# Editing a minibinder against an 8-oxo-dGTP diphosphatase

The target is an 8-oxo-dGTP diphosphatase from Sinobaca, or possibly one domain of it.

Target sequence: MQRITNCVIHNNGKILMLQKPSRLWWVAPGGKMEPEESIQDSAVRETKEETNILVKNPNIRGIYTMVIKDQGETISEWMLFSFEAFKWEGTAWEYSPEGLLEWIDKDSVSSLDMNPGDYHILQHTLFGKGVMYGTFYFTPENELISYELSGGELNESGNERG

The binding site combines strand residues (Gln19, Lys20, Leu24 and Gly99 to Glu102) with loop residues (Pro21 to Arg23, Glu94, Tyr95, Pro97, Glu98 and Asp113).

Starting binder: QRVSEERRRRLREHFPDAWEIAERVGELIGDEKYEETVRILVENPDDERKYAFLRRFLRRVERSLQ

This 66-residue minibinder meets the site mainly through helix 4, with Lys33 and Ile40 contributing from helix 3. All structures and binding outcomes here are computational estimates, and none has been measured. Each variant is compared with its parent, the best design so far.

## Glutamine in place of Glu36

Would glutamine in place of the binder's Glu36 be worth keeping?

Result: Not especially; predicted binding barely changes, and the parent stays.

Glu36, on helix 3, only grazes target Pro21, and glutamine finds no lasting contact, so the charge here seems to matter little. The binder's Lys50 and Ser64 also lose contacts, at no evident cost.

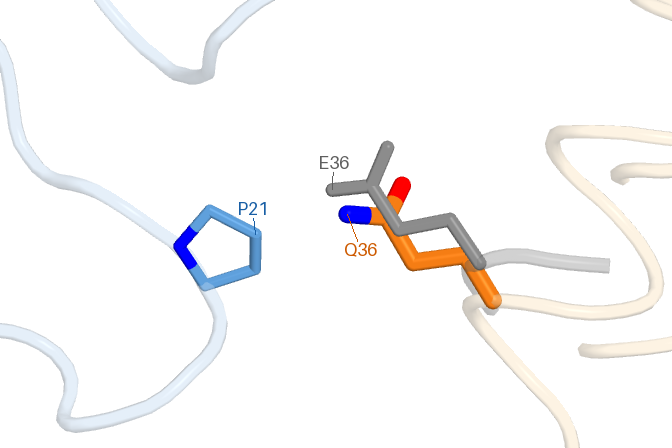
Glutamine in place of Glu36 near Pro21, with the old side chain gray, the new one orange and target residues blue. The close-ups each come from a single predicted structure, whose polar contacts are dashed; the text follows the consensus of the predictions, so the two can differ.

## Threonine in place of Arg56

True or false: threonine in place of Arg56, on helix 4, changes binding very little.

Result: False; predicted binding improves, and the edit is carried forward.

Arginine hydrogen-bonds to target Gln19 and rests against Leu100. Threonine keeps only the Leu100 contact, while the binder's Arg49 gains a salt bridge to target Asp113. A compact side chain with a methyl group may suit the neighboring leucine better.

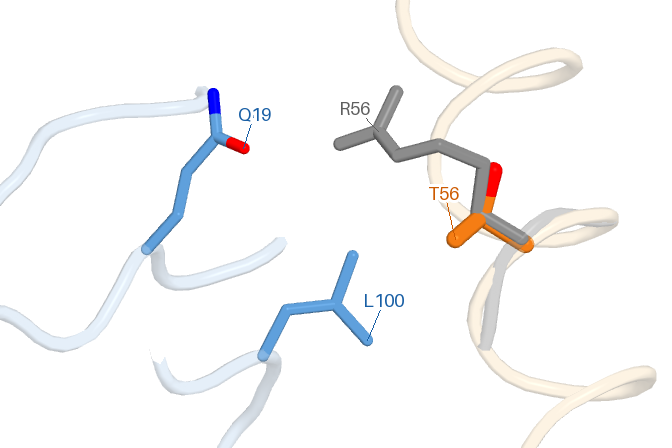
Threonine in place of Arg56, with target Gln19 and Leu100.

## Tryptophan, phenylalanine and leucine at 50, 54 and 57

How do tryptophan in place of Lys50, phenylalanine in place of Leu54 and leucine in place of Phe57 look together?

Result: Very promising; predicted binding improves greatly, and all three helix 4 edits enter the parent.

Trp50 keeps lysine's contact with target Leu24, adds Arg23, and moves the backbone hydrogen bond from Ser22 to Pro21. Phe54 reaches target Pro21, where leucine had no stable partner. Leu57 retains target Tyr95 and Leu100 but leaves Gly99. The binder's Arg49 loses its salt bridge. Broader nonpolar coverage may explain the gain, though no single edit can be credited.

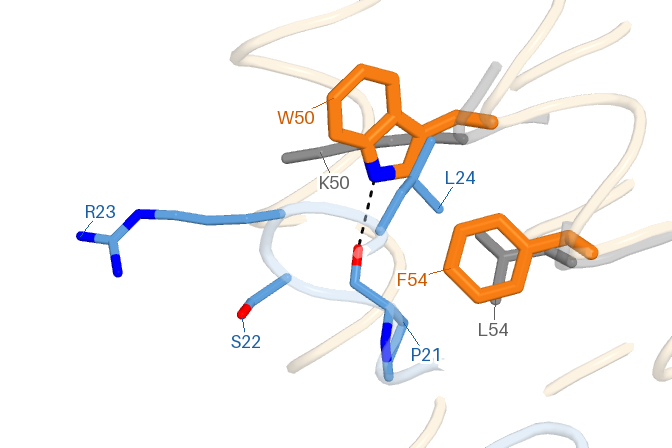
Tryptophan in place of Lys50 and phenylalanine in place of Leu54, with target Pro21 to Leu24.

## Isoleucine in place of Arg60

Does isoleucine in place of Arg60 improve or worsen binding?

Result: It sharply worsens predicted binding, so Arg60 stays.

From helix 4, arginine forms salt bridges with target Glu94 and Glu102, hydrogen-bonds to the Glu94 and Leu101 backbone, and lies against Tyr95 and Leu100. The variant cannot be placed reliably on the target, probably because isoleucine supplies neither the charge nor the hydrogen bonds.

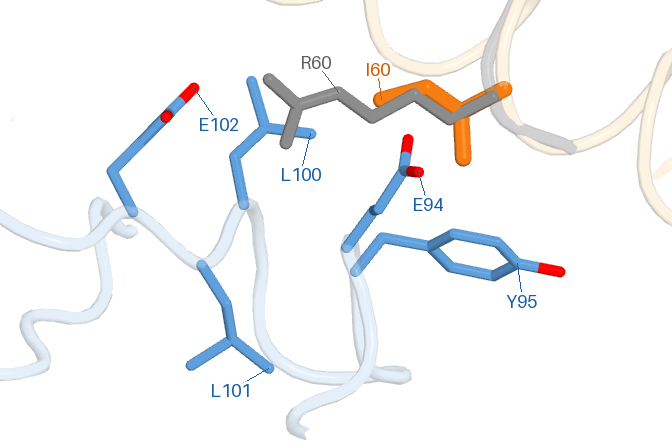
Isoleucine in place of Arg60, overlaid on the parent's pose, with target Glu94, Tyr95 and Leu100 to Glu102.

## Proline, glutamate and leucine at 57, 61 and 64

Would proline in place of Leu57, glutamate in place of Val61 and leucine in place of Ser64 be worth adopting?

Result: No; predicted binding declines steeply, and the parent stands.

All three original helix 4 residues meet target Tyr95, Ser64 through a hydrogen bond. No dependable binding arrangement emerges for the variant. Proline may disrupt the helix, glutamate adds charge near an acidic patch, and leucine lacks serine's hydroxyl, but their effects cannot be separated.

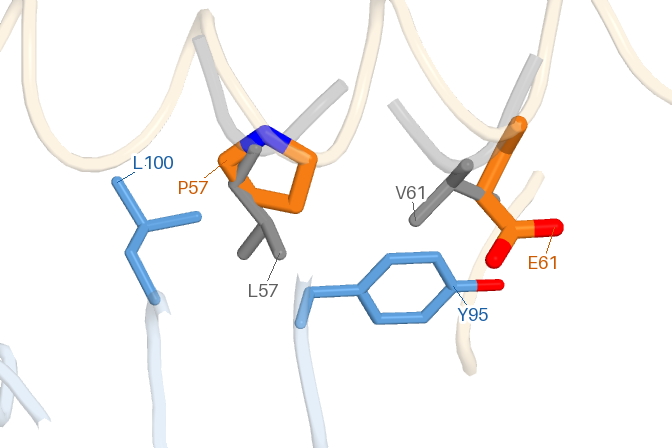
Proline in place of Leu57 and glutamate in place of Val61, overlaid on the parent's pose, with target Tyr95 and Leu100.

## Tyrosine in place of Phe53

True or false: tyrosine in place of Phe53 makes little difference to binding.

Result: False; predicted binding deteriorates greatly, and the edit is dropped.

Phe53, on helix 4, nestles among target Gln19, Lys20, Pro21, Leu24 and Leu100. With tyrosine the binder sits differently, and the side chain meets target Tyr95, Gly99 and Leu100 while hydrogen-bonding to the Pro97 backbone. The original niche may have no room for a hydroxyl.

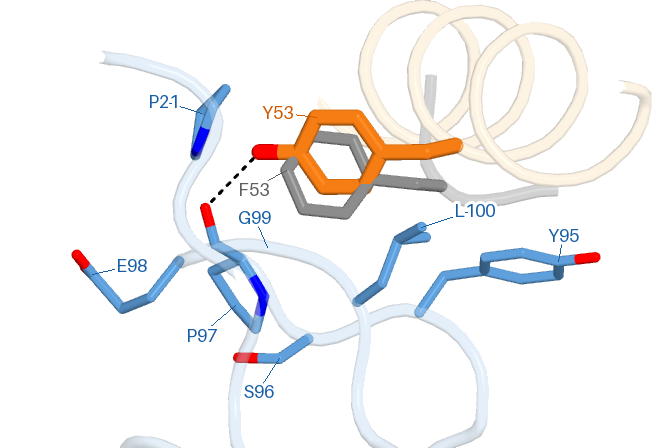
Tyrosine in place of Phe53, with the parent overlaid on the new pose, near target Pro21 and Tyr95 to Leu100.

## Glutamine in place of Phe53

How does glutamine in place of Phe53 look for binding?

Result: Very poor; predicted binding falls far below that of the parent, which stays.

The binder's position on the target becomes uncertain. A flexible, polar amide is probably a weak substitute for a flat ring against target Pro21, Leu24 and Leu100.

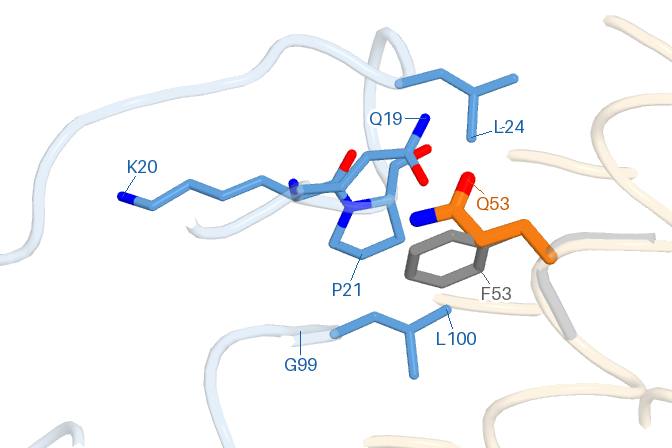
Glutamine in place of Phe53, overlaid on the parent's pose, with target Gln19 to Pro21, Leu24, Gly99 and Leu100.

## Phenylalanine in place of Trp50

Can you tell whether phenylalanine in place of Trp50 helps or hurts binding?

Result: It helps predicted binding, and this variant becomes the parent.

Phenylalanine gives up the hydrogen bond to the target's Pro21 backbone but still lies against Arg23 and Leu24. The binder's Arg49 regains its salt bridge to target Asp113. Packing seems more valuable here than the hydrogen bond, and the smaller ring may let the helix settle better.

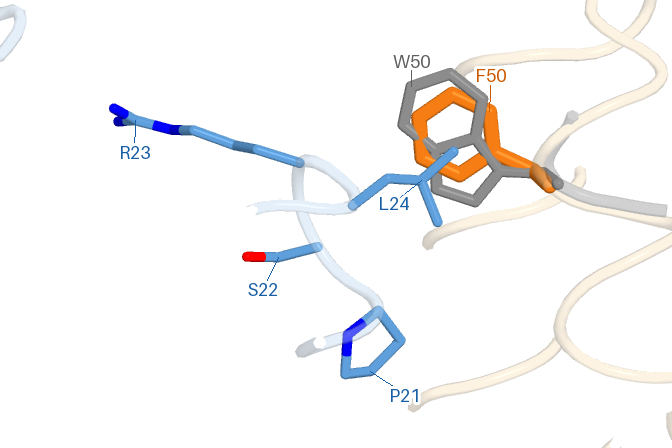
Phenylalanine in place of Trp50, with target Pro21 to Leu24.

## Leucine in place of Phe53

If leucine in place of Phe53 were adopted, would it be worth keeping?

Result: No; predicted binding drops heavily, and Phe53 remains.

Leucine is nonpolar, yet the variant finds no convincing placement. Together with tyrosine and glutamine, this suggests that the niche between target Pro21, Leu24 and Leu100 needs phenylalanine's size and shape as well as its hydrophobicity.

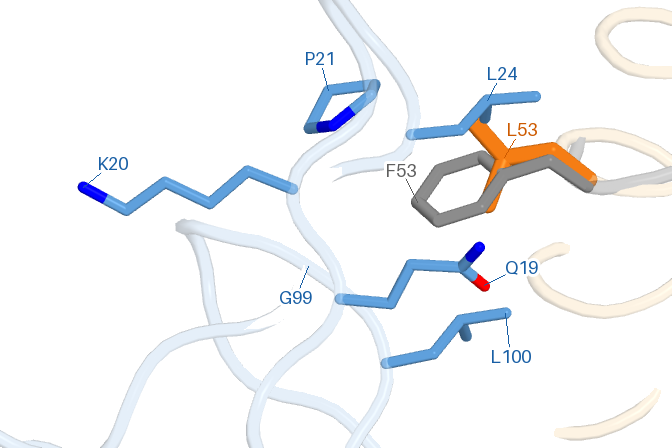
Leucine in place of Phe53, overlaid on the parent's pose, with target Gln19 to Pro21, Leu24, Gly99 and Leu100.

## Glutamine, phenylalanine and glutamine at 36, 49 and 56

True or false: glutamine in place of Glu36, phenylalanine in place of Arg49 and glutamine in place of Thr56 together leave binding much the same.

Result: False; predicted binding is far weaker, and none is kept.

The binder shifts to another arrangement. Gln36 hydrogen-bonds to the target's Leu101 backbone. Phe49 touches target Pro21, replacing arginine's Leu24 contact and Asp113 salt bridge. Gln56 leaves target Leu100 for Leu24 and the Pro21 backbone. Gln36 alone was about neutral in the starting design, which casts suspicion on the other two edits.

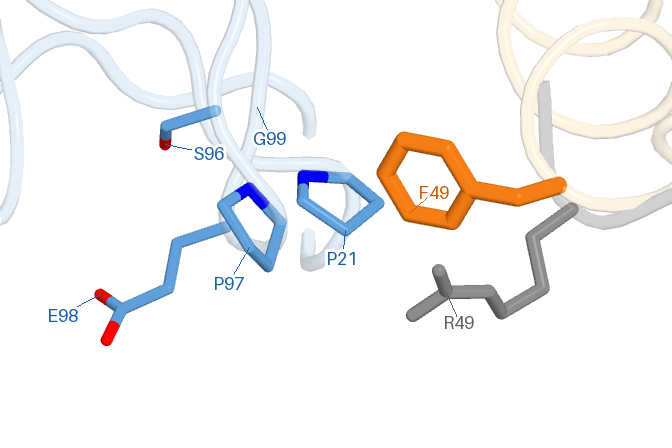
Phenylalanine in place of Arg49, with the parent overlaid on the new pose, near target Pro21 and Ser96 to Gly99.

## Valine in place of Phe50

How does valine in place of Phe50 look?

Result: Poor; predicted binding deteriorates, so the parent is retained.

Valine touches target Leu24 but no longer Arg23, and the binder's Arg60 slips off target Tyr95. The short, branched side chain probably cannot span the surface that the ring covers.

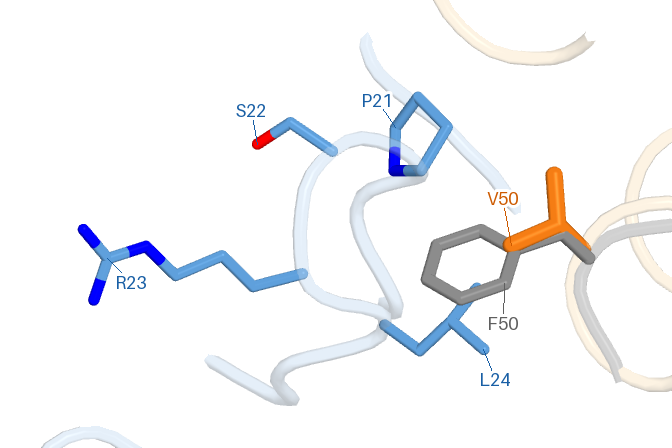
Valine in place of Phe50, with target Pro21 to Leu24.

## Lysine in place of Leu57

Does lysine in place of Leu57 strengthen or weaken binding?

Result: It weakens predicted binding severely, and Leu57 stays.

Leucine sits against target Tyr95 and Leu100, whereas the lysine variant has no trustworthy placement. Partly burying a charge against those side chains is likely to be costly.

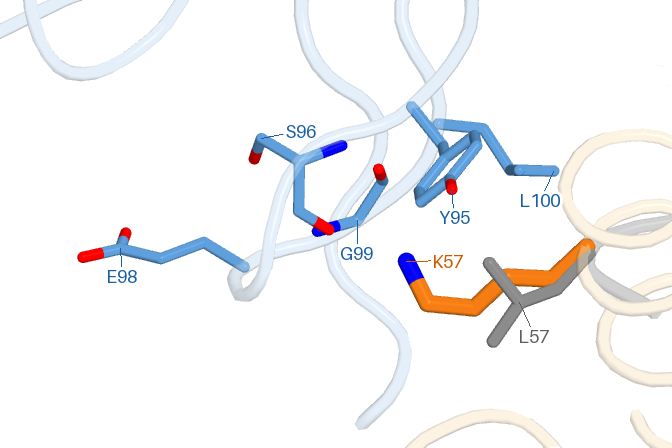
Lysine in place of Leu57, overlaid on the parent's pose, with target Tyr95, Ser96 and Glu98 to Leu100.

## Tyrosine, glutamine and tyrosine at 36, 57 and 60

Would tyrosine in place of Glu36, glutamine in place of Leu57 and tyrosine in place of Arg60 be worth keeping?

Result: No; predicted binding declines sharply, leaving the parent unchanged.

Tyr36 settles against target Pro21, but Gln57 loses Tyr95 and keeps only Leu100. Tyr60 touches target Glu94 and Leu100 and hydrogen-bonds to Glu102, without arginine's salt bridges or backbone bonds. The binder's Ile40, Arg49 and Ser64 lose contacts too. The outcome fits the earlier single edits at 57 and 60, though the blame cannot be divided.

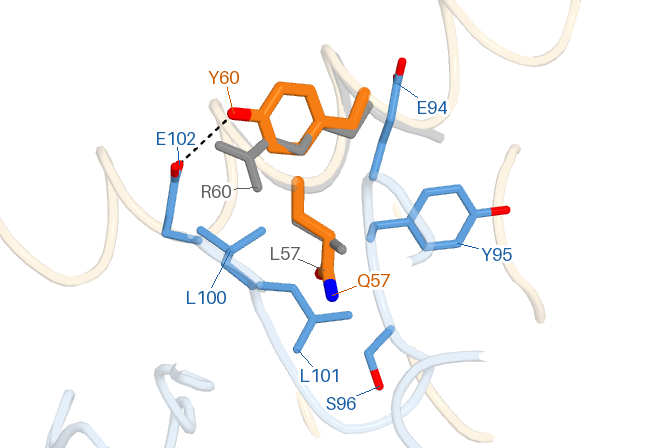
Tyrosine in place of Arg60 and glutamine in place of Leu57, with target Glu94 to Ser96 and Leu100 to Glu102.

## Valine, leucine and asparagine at 33, 50 and 63

True or false: valine in place of Lys33, leucine in place of Phe50 and asparagine in place of Arg63 hardly affect binding.

Result: False; predicted binding suffers greatly, and the set is discarded.

Val33 only brushes target Pro97, whose backbone lysine hydrogen-bonds to. Leu50 keeps target Leu24 but loses Arg23. Asn63, on helix 4, forfeits the salt bridge to target Glu94, and the binder's Arg60 leaves target Tyr95. These losses may add up, but none is tested alone.

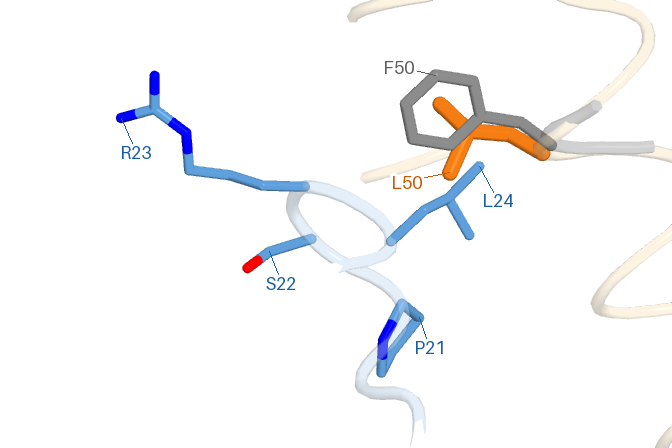
Leucine in place of Phe50, with target Pro21 to Leu24.

## Glutamine, methionine and histidine at 53, 54 and 61

How do glutamine in place of Phe53, methionine in place of Phe54 and histidine in place of Val61 look?

Result: Very poor; predicted binding falls steeply, and the parent stays.

Both original rings touch target Pro21, and Val61 touches Tyr95. The variant cannot be positioned with confidence. Gln53 alone had that effect in an earlier parent, so little can be concluded about the other edits.

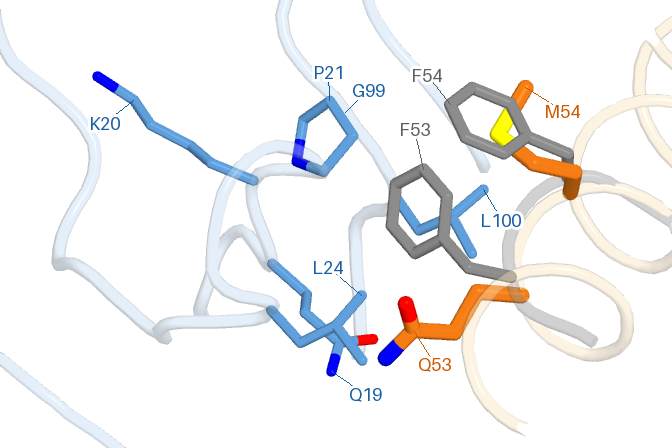
Glutamine in place of Phe53 and methionine in place of Phe54, overlaid on the parent's pose, with target Gln19 to Pro21, Leu24, Gly99 and Leu100.

## Histidine in place of Phe50

Can you tell whether histidine in place of Phe50 improves or worsens binding?

Result: It worsens predicted binding, and Phe50 is retained.

Histidine hydrogen-bonds to the target's Pro21 and Ser22 backbone and keeps Leu24, but loses Arg23. Again, backbone bonds appear to be worth less here than a nonpolar ring spanning both side chains.

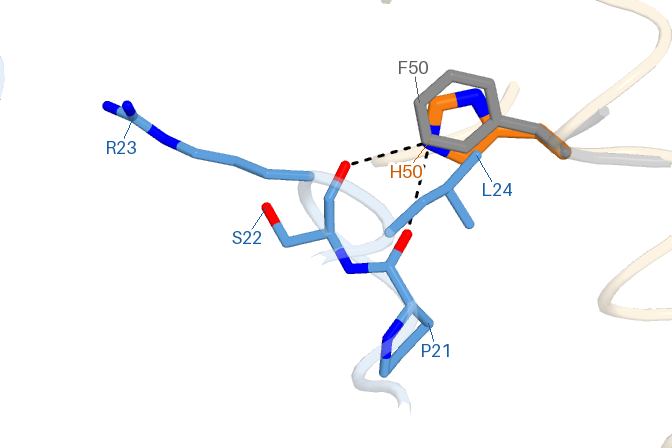
Histidine in place of Phe50, with target Pro21 to Leu24.

## Asparagine in place of Thr56

Would asparagine in place of Thr56 be worth adopting?

Result: No; predicted binding declines greatly, and Thr56 stays.

Both residues touch target Leu100, and the only contact lost is between the binder's Arg60 and target Tyr95. Asparagine lacks threonine's methyl group, but the contacts do not explain so large a drop.

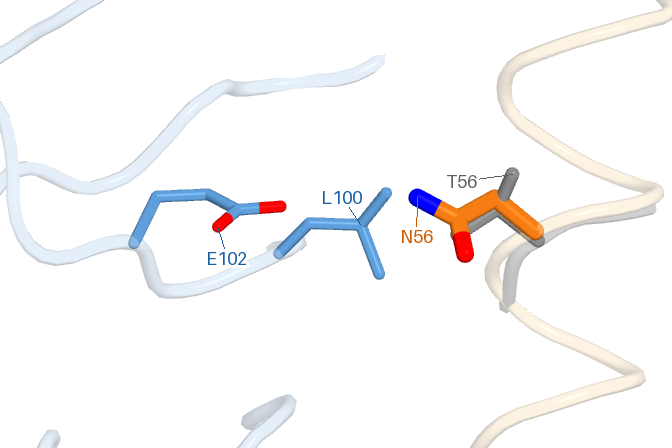
Asparagine in place of Thr56, with target Leu100 and Glu102.

## What this target wants from a binder

The best design carries Phe50, Phe54, Thr56 and Leu57. It has a confidently modelled interface and is predicted to bind far better than the starting binder.

Final binder: QRVSEERRRRLREHFPDAWEIAERVGELIGDEKYEETVRILVENPDDERFYAFFRTLLRRVERSLQ

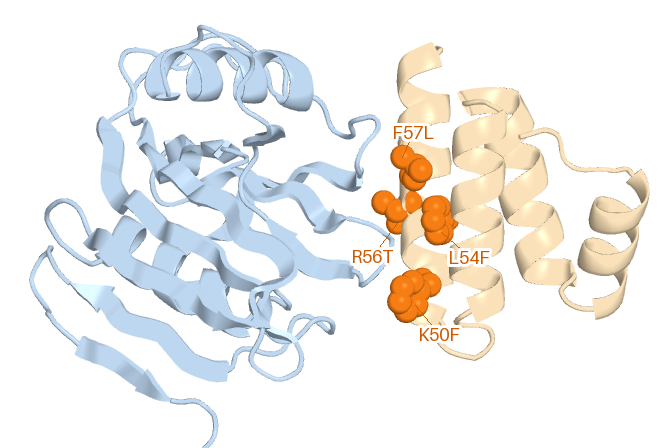
The final complex, with the target pale blue, the binder pale orange and side chains that differ from the start as orange spheres.

The predictions favor a helix with a nonpolar center and well-placed arginines on either side. At the center, the binder's Phe53 fits among target Pro21, Leu24 and Leu100, Phe50 spans target Arg23 and Leu24, and Leu57 covers target Tyr95 and Leu100. Threonine is the best residue tried at 56. Phe54 meets target Pro21, though its contribution is never isolated.

The binder's Arg60 appears essential for engaging target Glu94, Glu102 and the nearby backbone. Its Arg49 and Arg63 pair with target Asp113 and Glu94, while Lys33, Ile40, Val61 and Ser64 complete the interface; the support for these is less direct.

The predictions argue against tyrosine, glutamine or leucine at 53, small or polar residues at 50, asparagine at 56, lysine at 57 and losing the charge at 60. Around the target's Pro21 loop, they favor nonpolar coverage over extra backbone hydrogen bonds.